Interviewer: The target is the probable GTP-binding protein EngB, from the Terrabacteria group: MKVTKAELDCVAVKPEQYPNSPLPEVALAGRSNVGKSSFINKMINRKKLARTSQRPGKTQTLNFYNINDILHFVDVPGYGFAKVSKKDREAWGRMIETYLQQRGQLKAVLQIIDIRHDPTKDDQLMYDWLKHFEIPVIIIATKCDKIPKGKWPKHVKNIASVLEKDGGDPIVIFSSETGVGKDEAWKAILHAIS

The starting binder is a nanobody, numbered sequentially along its chain: QWQLVESGGGLVQAGGSLRLSCTASGFTLSRFSVGWYRQTAGNEREWVAFINHKGLTLYADSVKGRFTISRDNAKNTVYLQMNSLKPEDTAVYYCAARRKSYGGRNHWGQGTPVTVSS

Folding the sequences together gives this model.
Amino acid sequence: MKVTKAELDCVAVKPEQYPNSPLPEVALAGRSNVGKSSFINKMINRKKLARTSQRPGKTQTLNFYNINDILHFVDVPGYGFAKVSKKDREAWGRMIETYLQQRGQLKAVLQIIDIRHDPTKDDQLMYDWLKHFEIPVIIIATKCDKIPKGKWPKHVKNIASVLEKDGGDPIVIFSSETGVGKDEAWKAILHAIS
Amino acid sequence: QWQLVESGGGLVQAGGSLRLSCTASGFTLSRFSVGWYRQTAGNEREWVAFINHKGLTLYADSVKGRFTISRDNAKNTVYLQMNSLKPEDTAVYYCAARRKSYGGRNHWGQGTPVTVSS
Repeated sequence: MKVTKAELDCVAVKPEQYPNSPLPEVALAGRSNVGKSSFINKMINRKKLARTSQRPGKTQTLNFYNINDILHFVDVPGYGFAKVSKKDREAWGRMIETYLQQRGQLKAVLQIIDIRHDPTKDDQLMYDWLKHFEIPVIIIATKCDKIPKGKWPKHVKNIASVLEKDGGDPIVIFSSETGVGKDEAWKAILHAIS
Repeated sequence: QWQLVESGGGLVQAGGSLRLSCTASGFTLSRFSVGWYRQTAGNEREWVAFINHKGLTLYADSVKGRFTISRDNAKNTVYLQMNSLKPEDTAVYYCAARRKSYGGRNHWGQGTPVTVSS
């Protein structure tokens, strides 16, 4: 897919602030610092539109990026919150569960996992929880440039095994550095919203 | 002939406790994740608590610290222990189960009503 428009439409913490738009949505989830912002920027051919959180303790938000007027990417704050206050973590939890339960435009979640490591307990719990809402999940096994290509199938098989992945949820091997997997990720996304 | 049956609901005073049970028949619950949900009249179902097949748990913020979800695979049952109940907890409570690795839909129980009087 060729991206010709990519804009931040909306920043939201509660449903009243969500875009008043019929566009389908694909949310992006992952542990903090897994490379979610780099993934977004690579997918949309931008350098800095999506930003990594820079300040612990700042209000966490859902960021809605309009892509070619055909969908929103919804950047969900990272899970695994050792660096945030208890109060901020509770506010994050409510924001995310409200979005997941109530937003009809949500068509799939991209769950971003570092290909180099076993999915964490947080990754496993998040995957299981998303499936309990019957949400399609596209797993993005990122940072593949950090391991030899000959090892990619083993790492992917291990991710699938540890998550006990549903057969209908694909895994896409990806690198923000090289762009490997970009076309496959777009194909999976466009299928999920159609 | 798969069934999930919730039990243990009823009337309780604010500050009281109830334990709900979600028992499966016709299938073995040990490979399933289980969620508890609740619904008041005229509103959509609200997620309350979740336990995966490995025993890892999540709670909605509104019940965290008061409710505990647990499983007993030998009894084919998942429990919701509800402490420090508030009138706002009044709802019909449902359990739903989903099998790992097979995909597909959740299997829902019929619900058990809980009323918390002030």

How does it sit?

Designer: All structures and binding outcomes here are computed, not measured. The nanobody lies against a mostly helical surface. Its framework residues Y37, W47 and L58, with F50 in CDR2, cover a patch formed by target L125, W129, H132 and F133. CDR3 reaches target K131 and the acidic D128, E134, E164 and D166.

Interviewer: What happens with L58D and A96N?

Designer: Binder L58 in CDR2 rests against target L125 and W129, and the backbone of A96 in CDR3 hydrogen-bonds to target H132. Predicted affinity falls sharply, and no reliable binding arrangement emerges. Putting a charge against nonpolar side chains is a plausible cost, though A96N may contribute too.

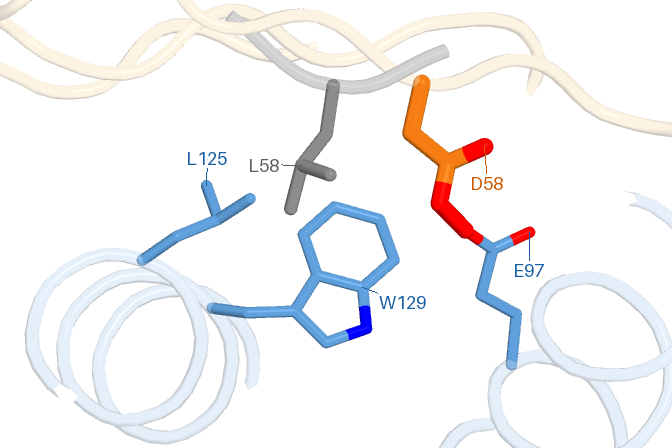
L58D is shown near target E97, L125 and W129, with the old side chain gray, the new one orange and target residues blue. Only one of the repeated predictions is pictured each time, with dashes for its possible hydrogen bonds; the text goes by what most predictions agree on, which may be fewer bonds.

Interviewer: How about L56I with Y102H?

Designer: L56 in CDR2 lies against target K121 and L125, while Y102 in CDR3 only grazes target D166. The calculation strongly disfavors this candidate. Isoleucine keeps L125 but loses K121, and binder W47 gains packing against target Q101. These small shifts don't explain so large a drop.

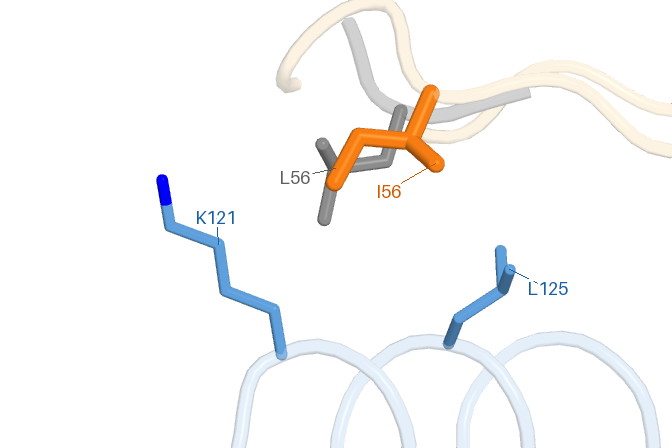
L56I is shown beside target K121 and L125.

Interviewer: And F50L with L58V?

Designer: Binder F50 spans target L125, D128, W129 and H132, sharing L125 and W129 with L58. The modelled interaction gets much weaker. Valine retains both partners, but L50 no longer reaches L125, and binder D61 comes near the like-charged target E90. The smaller side chains probably cover the helix less completely.

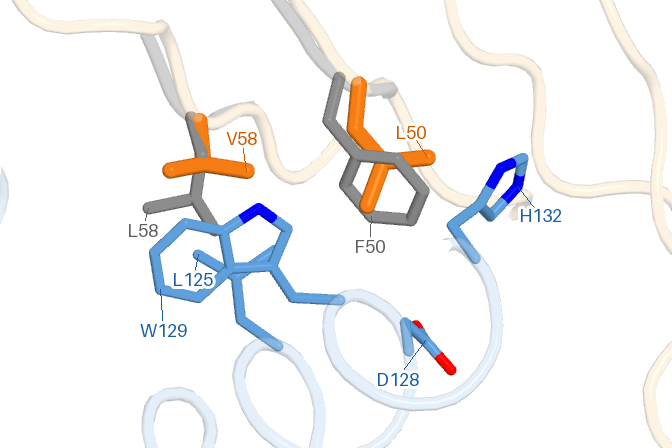
F50L and L58V appear with target L125, D128, W129 and H132.

Interviewer: What do F50N and N52H do?

Designer: They replace that same ring and, nearby in CDR2, an asparagine that hydrogen-bonds to target D128. Together they are predicted to destabilize the complex severely. The binder cannot be placed with confidence, perhaps because nonpolar coverage and a polar anchor are disturbed at once.

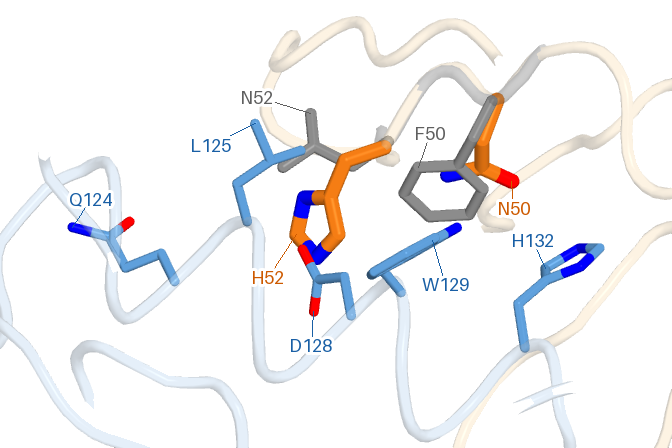
F50N and N52H are laid onto the earlier design's pose, near target Q124, L125, D128, W129 and H132.

Interviewer: What about V34L and N106Y?

Designer: V34 in CDR1 hardly meets target H132. N106 in CDR3 hydrogen-bonds to the backbone of H132, and both leans on target E134 and bonds to it through its own backbone. Predicted affinity plunges, leaving no dependable pose. Added bulk may be responsible, but I can't say at which position.

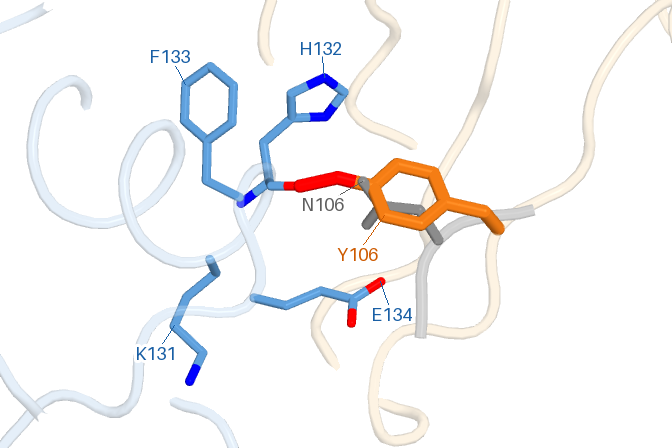
N106Y is shown with target K131, H132, F133 and E134.

Interviewer: How does A96L fare alone?

Designer: The alanine meets target H132 through a backbone hydrogen bond. Replacing it is predicted to diminish binding greatly. Leucine presses against H132 without that bond, and binder R98 leaves target K131 and swaps its salt bridge from target D166 to E134. The larger side chain seems to disturb the arrangement around the histidine.

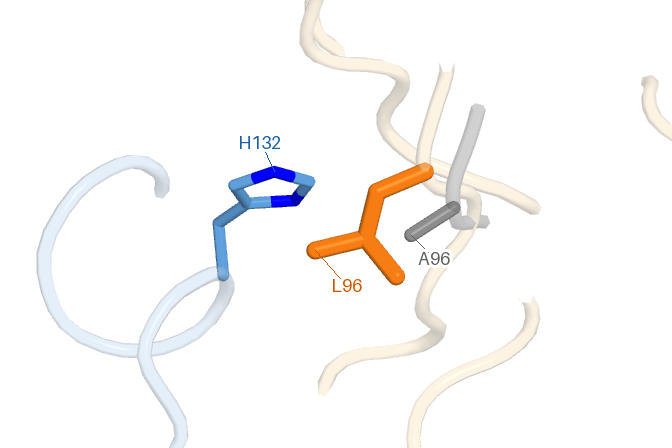
A96L is shown next to target H132.

Interviewer: And V34H by itself?

Designer: The valine makes only glancing contact with target H132. Predicted affinity is essentially unchanged, so the starting design remains the running best. Histidine is equally peripheral, suggesting that this side chain contributes little directly to the interface.

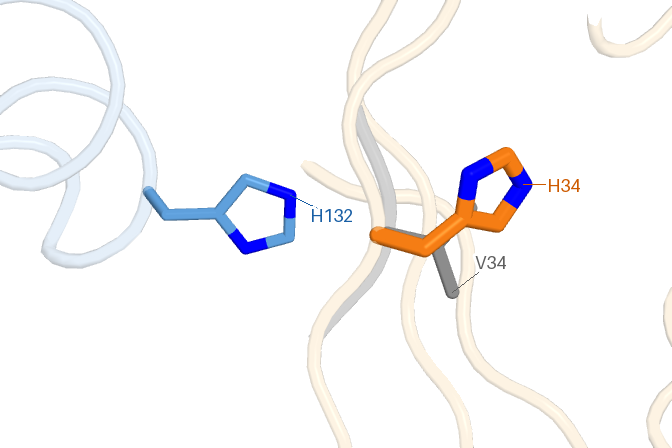
V34H appears alongside target H132.

Interviewer: What does S101G do?

Designer: S101 in CDR3 hydrogen-bonds to the backbone of E164, in a target loop. Predicted affinity rises, and this candidate becomes the running best. Glycine bonds to E164 backbone to backbone. Having no side chain, it probably lets the loops approach in a more comfortable geometry.

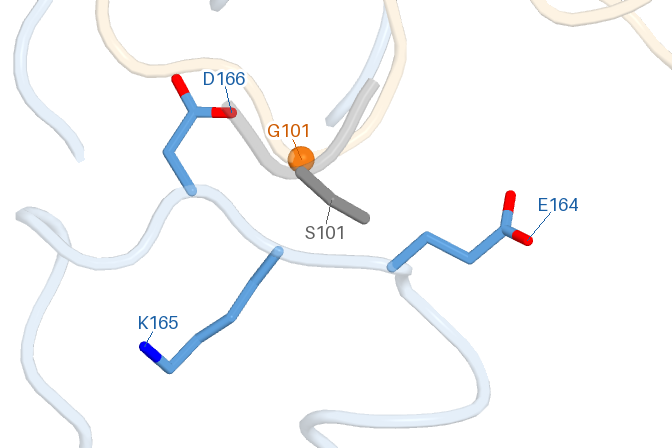
S101G is shown with target E164, K165 and D166.

Interviewer: From there, what about F50T and N106D?

Designer: F50 covers the target helix between L125 and H132, and N106 engages target H132 and E134. The pair is heavily disfavored by the calculation, with no trustworthy pose. Threonine offers far less nonpolar surface, and aspartate could repel E134, so either might be costly.

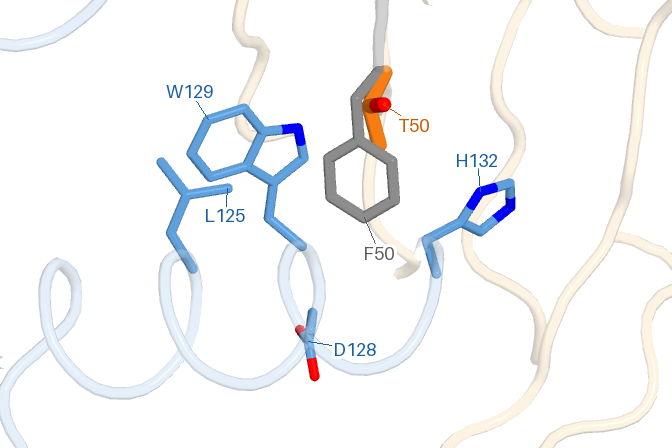
F50T is laid onto the earlier design's pose beside target L125, D128, W129 and H132.

Interviewer: How do L56G and Y102S compare?

Designer: In the running best, L56 touches target L125 and Y102 just brushes target D166. The modelled interaction gets stronger, and both edits are carried forward with S101G. The new residues scarcely contact the target, but binder N52 now settles against L125. Trimming position 56 may make room for that, although the effect of Y102S can't be separated.

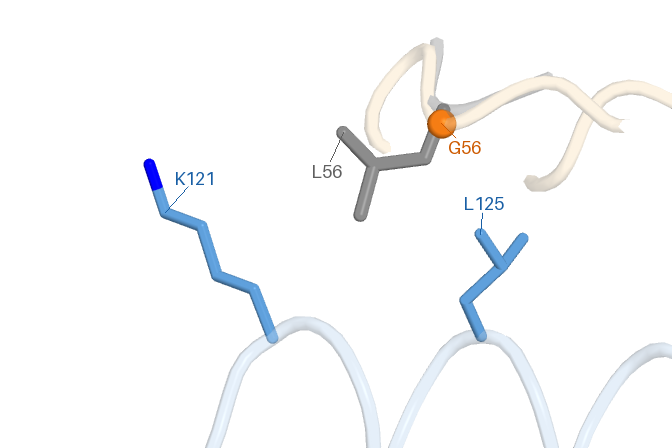
L56G is shown near target K121 and L125.

Interviewer: What happens with G101L?

Designer: The glycine's backbone hydrogen-bonds to target E164 and D166. Predicted affinity falls. Leucine rests against E164, but both bonds disappear, as does one from the backbone of binder G103 to D166. A nonpolar side chain appears to be a poor exchange for close backbone contact with this acidic loop.

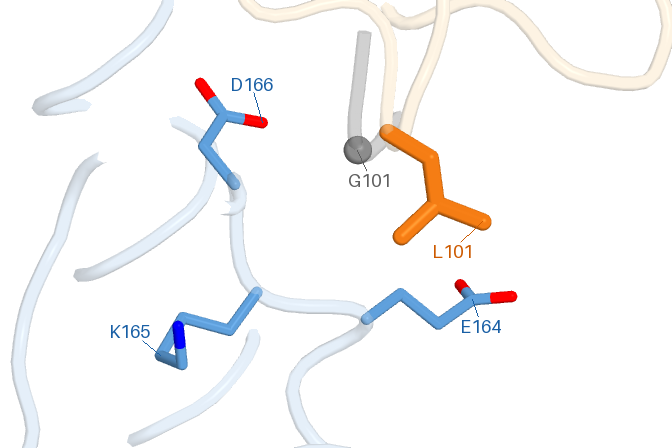
G101L appears with target E164, K165 and D166.

Interviewer: And V34S with R98Y?

Designer: V34 skims target H132. R98 in CDR3 lies along target K131 and H132, bonds to the K131 backbone and forms a salt bridge with target D166. This candidate is predicted to destabilize the complex substantially. Tyrosine touches K131 and hydrogen-bonds to D166, but the backbones of binder G35 and A96 lose their bonds to H132. Arginine's charge and fit are probably missed, though V34S could also matter.

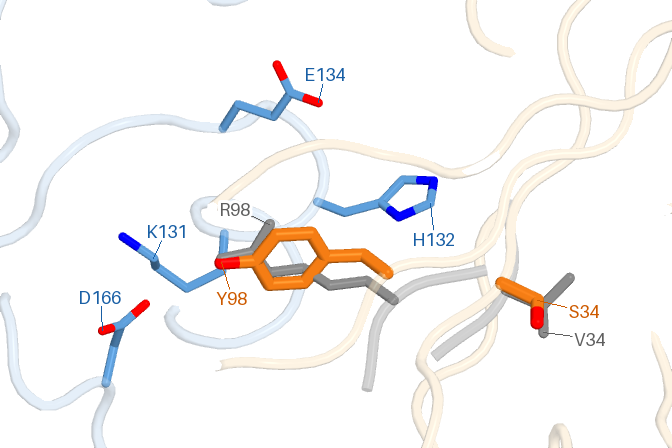
R98Y and V34S are shown with target K131, H132, E134 and D166.

Interviewer: What if those positions take V34A and R98E?

Designer: V34 is marginal to the interface, while R98 pairs with target D166 but also sits near the positive target K131. The modelled interaction becomes far weaker. Glutamate contacts K131 and bonds to the backbone of target H132, yet binder A96 and G101 lose their backbone bonds to the target. Any relief of repulsion from K131 seems outweighed by bringing an acid toward D166.

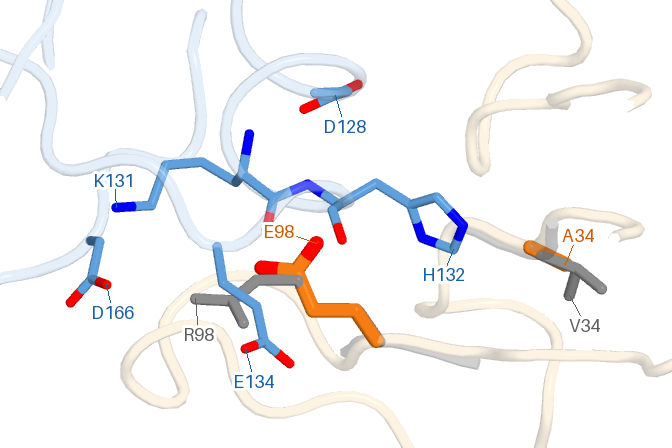
R98E and V34A appear among target D128, K131, H132, E134 and D166.

Interviewer: How about K54S and R98F?

Designer: K54 in CDR2 hydrogen-bonds to target Q124, and R98 links target K131, H132 and D166. Predicted affinity drops steeply. Serine finds no lasting partner. Phenylalanine preserves the packing against K131 and H132 but cannot form the salt bridge, and binder A96, G101 and G103 each lose a backbone bond. Binder K100 gains contacts, including a salt bridge to target E164, which apparently cannot offset those polar losses.

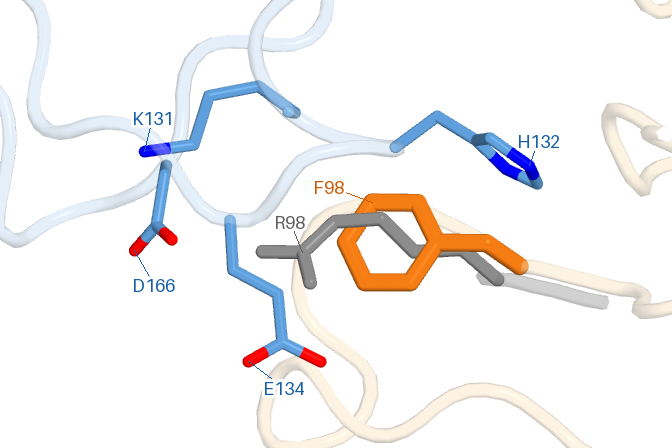
R98F is shown beside target K131, H132, E134 and D166.

Interviewer: What comes of S33R with F50V?

Designer: S33 in CDR1 lies at the fringe of target H132, whereas F50 sits squarely on that helix. The calculation strongly disfavors the combination and gives no convincing placement. That fits the other candidates lacking the F50 ring, although a long, charged arginine could cause its own trouble.

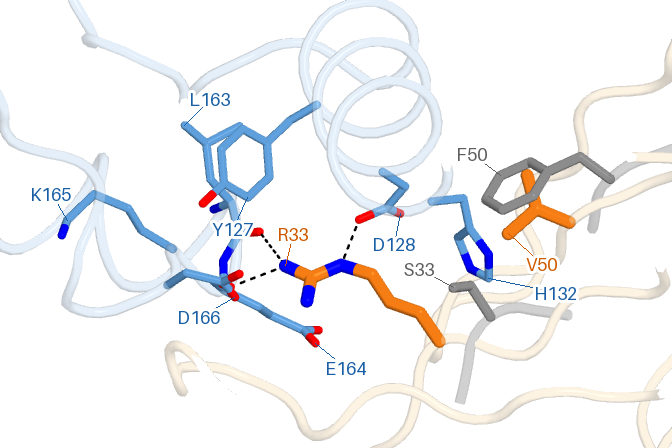
S33R and F50V are shown with target Y127, D128, H132 and the stretch from L163 to D166.

Interviewer: And G35Q with G101Y?

Designer: Both glycines bond through their backbones, G35 in CDR1 to target H132, and G101 to target E164 and D166. The edits are predicted to diminish binding severely. Glutamine bonds to target W129 and presses on H132, which gains bonds to binder S33 but loses those to Y37 and A96. Tyrosine lies against E164 without the glycine's bonds. Bulk probably disrupts both sites.

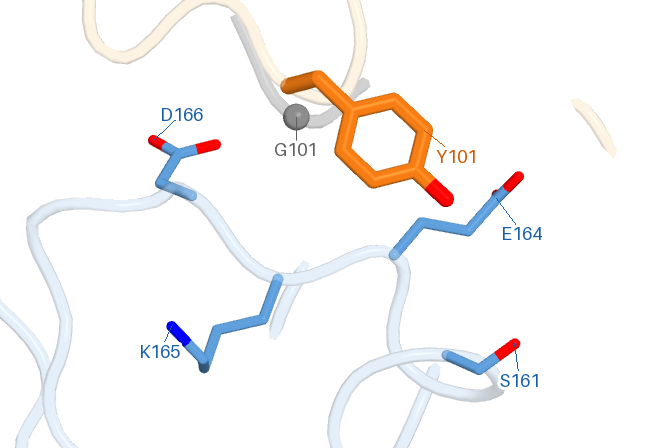
G101Y appears near target S161, E164, K165 and D166.

Interviewer: What about K54R and G56L?

Designer: K54 bonds to target Q124, and G56 hardly reaches target L125. The modelled interaction weakens. Leucine regains its packing against target K121 and L125, while arginine loses the Q124 bond. The cost could come from that lost bond, from restoring bulk at 56, or from both.

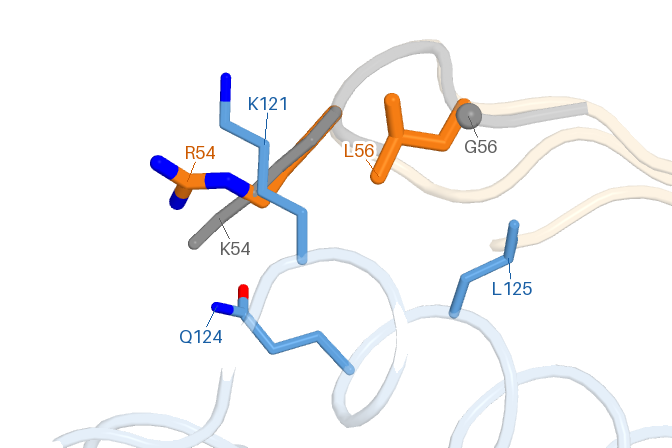
K54R and G56L are shown with target K121, Q124 and L125.

Interviewer: How do H53N and N106P fare?

Designer: H53 in CDR2 hydrogen-bonds to target E164, and N106 to target H132 and E134. The pair is predicted to boost binding and joins the running best. N53 only grazes E164, and proline keeps just the packing against E134. Binder K100 exchanges its bond to the backbone of target L163 for a salt bridge with E164. That bridge, or a CDR3 stiffened by proline, may repay the lost hydrogen bonds, but neither edit can be credited alone.

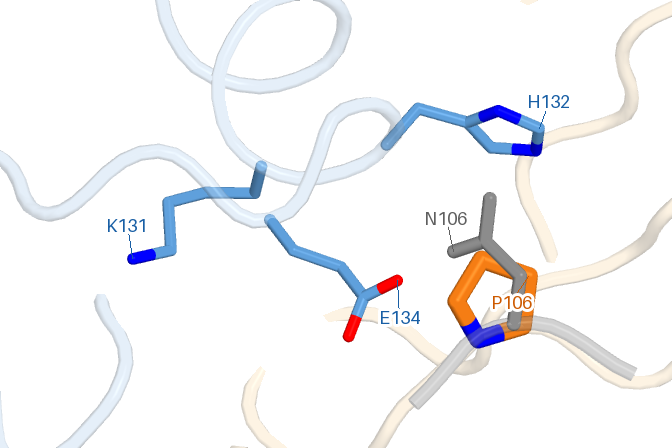
N106P is shown beside target K131, H132 and E134.

Interviewer: Which design comes out best overall?

Designer: The one carrying H53N, L56G, S101G, Y102S and N106P: QWQLVESGGGLVQAGGSLRLSCTASGFTLSRFSVGWYRQTAGNEREWVAFINNKGGTLYADSVKGRFTISRDNAKNTVYLQMNSLKPEDTAVYYCAARRKGSGGRPHWGQGTPVTVSS

Its predicted affinity is far above that of the start, and its interface is modelled with confidence. The aromatic core remains, while binder R31 and D61 form salt bridges with target E164 and R94, respectively.

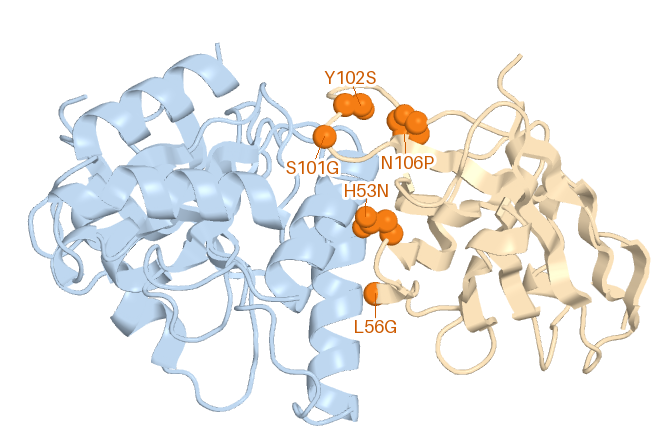
The whole final complex is shown with the target pale blue, the binder pale orange and side chains that differ from the start as orange spheres.

Interviewer: So what does this target want from a binder?

Designer: The predictions favor broad aromatic and nonpolar coverage of target L125, W129, H132 and F133, supplied by binder Y37, W47, F50 and L58. Around that core they favor polar partners: N52 for target D128, K54 for target Q124, and long, positive side chains at 98 and 100 for target D166, D128 and E164. Glycine at 101 suits backbone bonding to the acidic loop. G56 with S102, and N53 with P106, are favored as pairs.

They argue against bulk at 96 or 101, where new packing comes at the expense of backbone hydrogen bonds. Shrinking F50 or L58 and removing the charge of R98 also look best avoided, although those edits always come with a second change.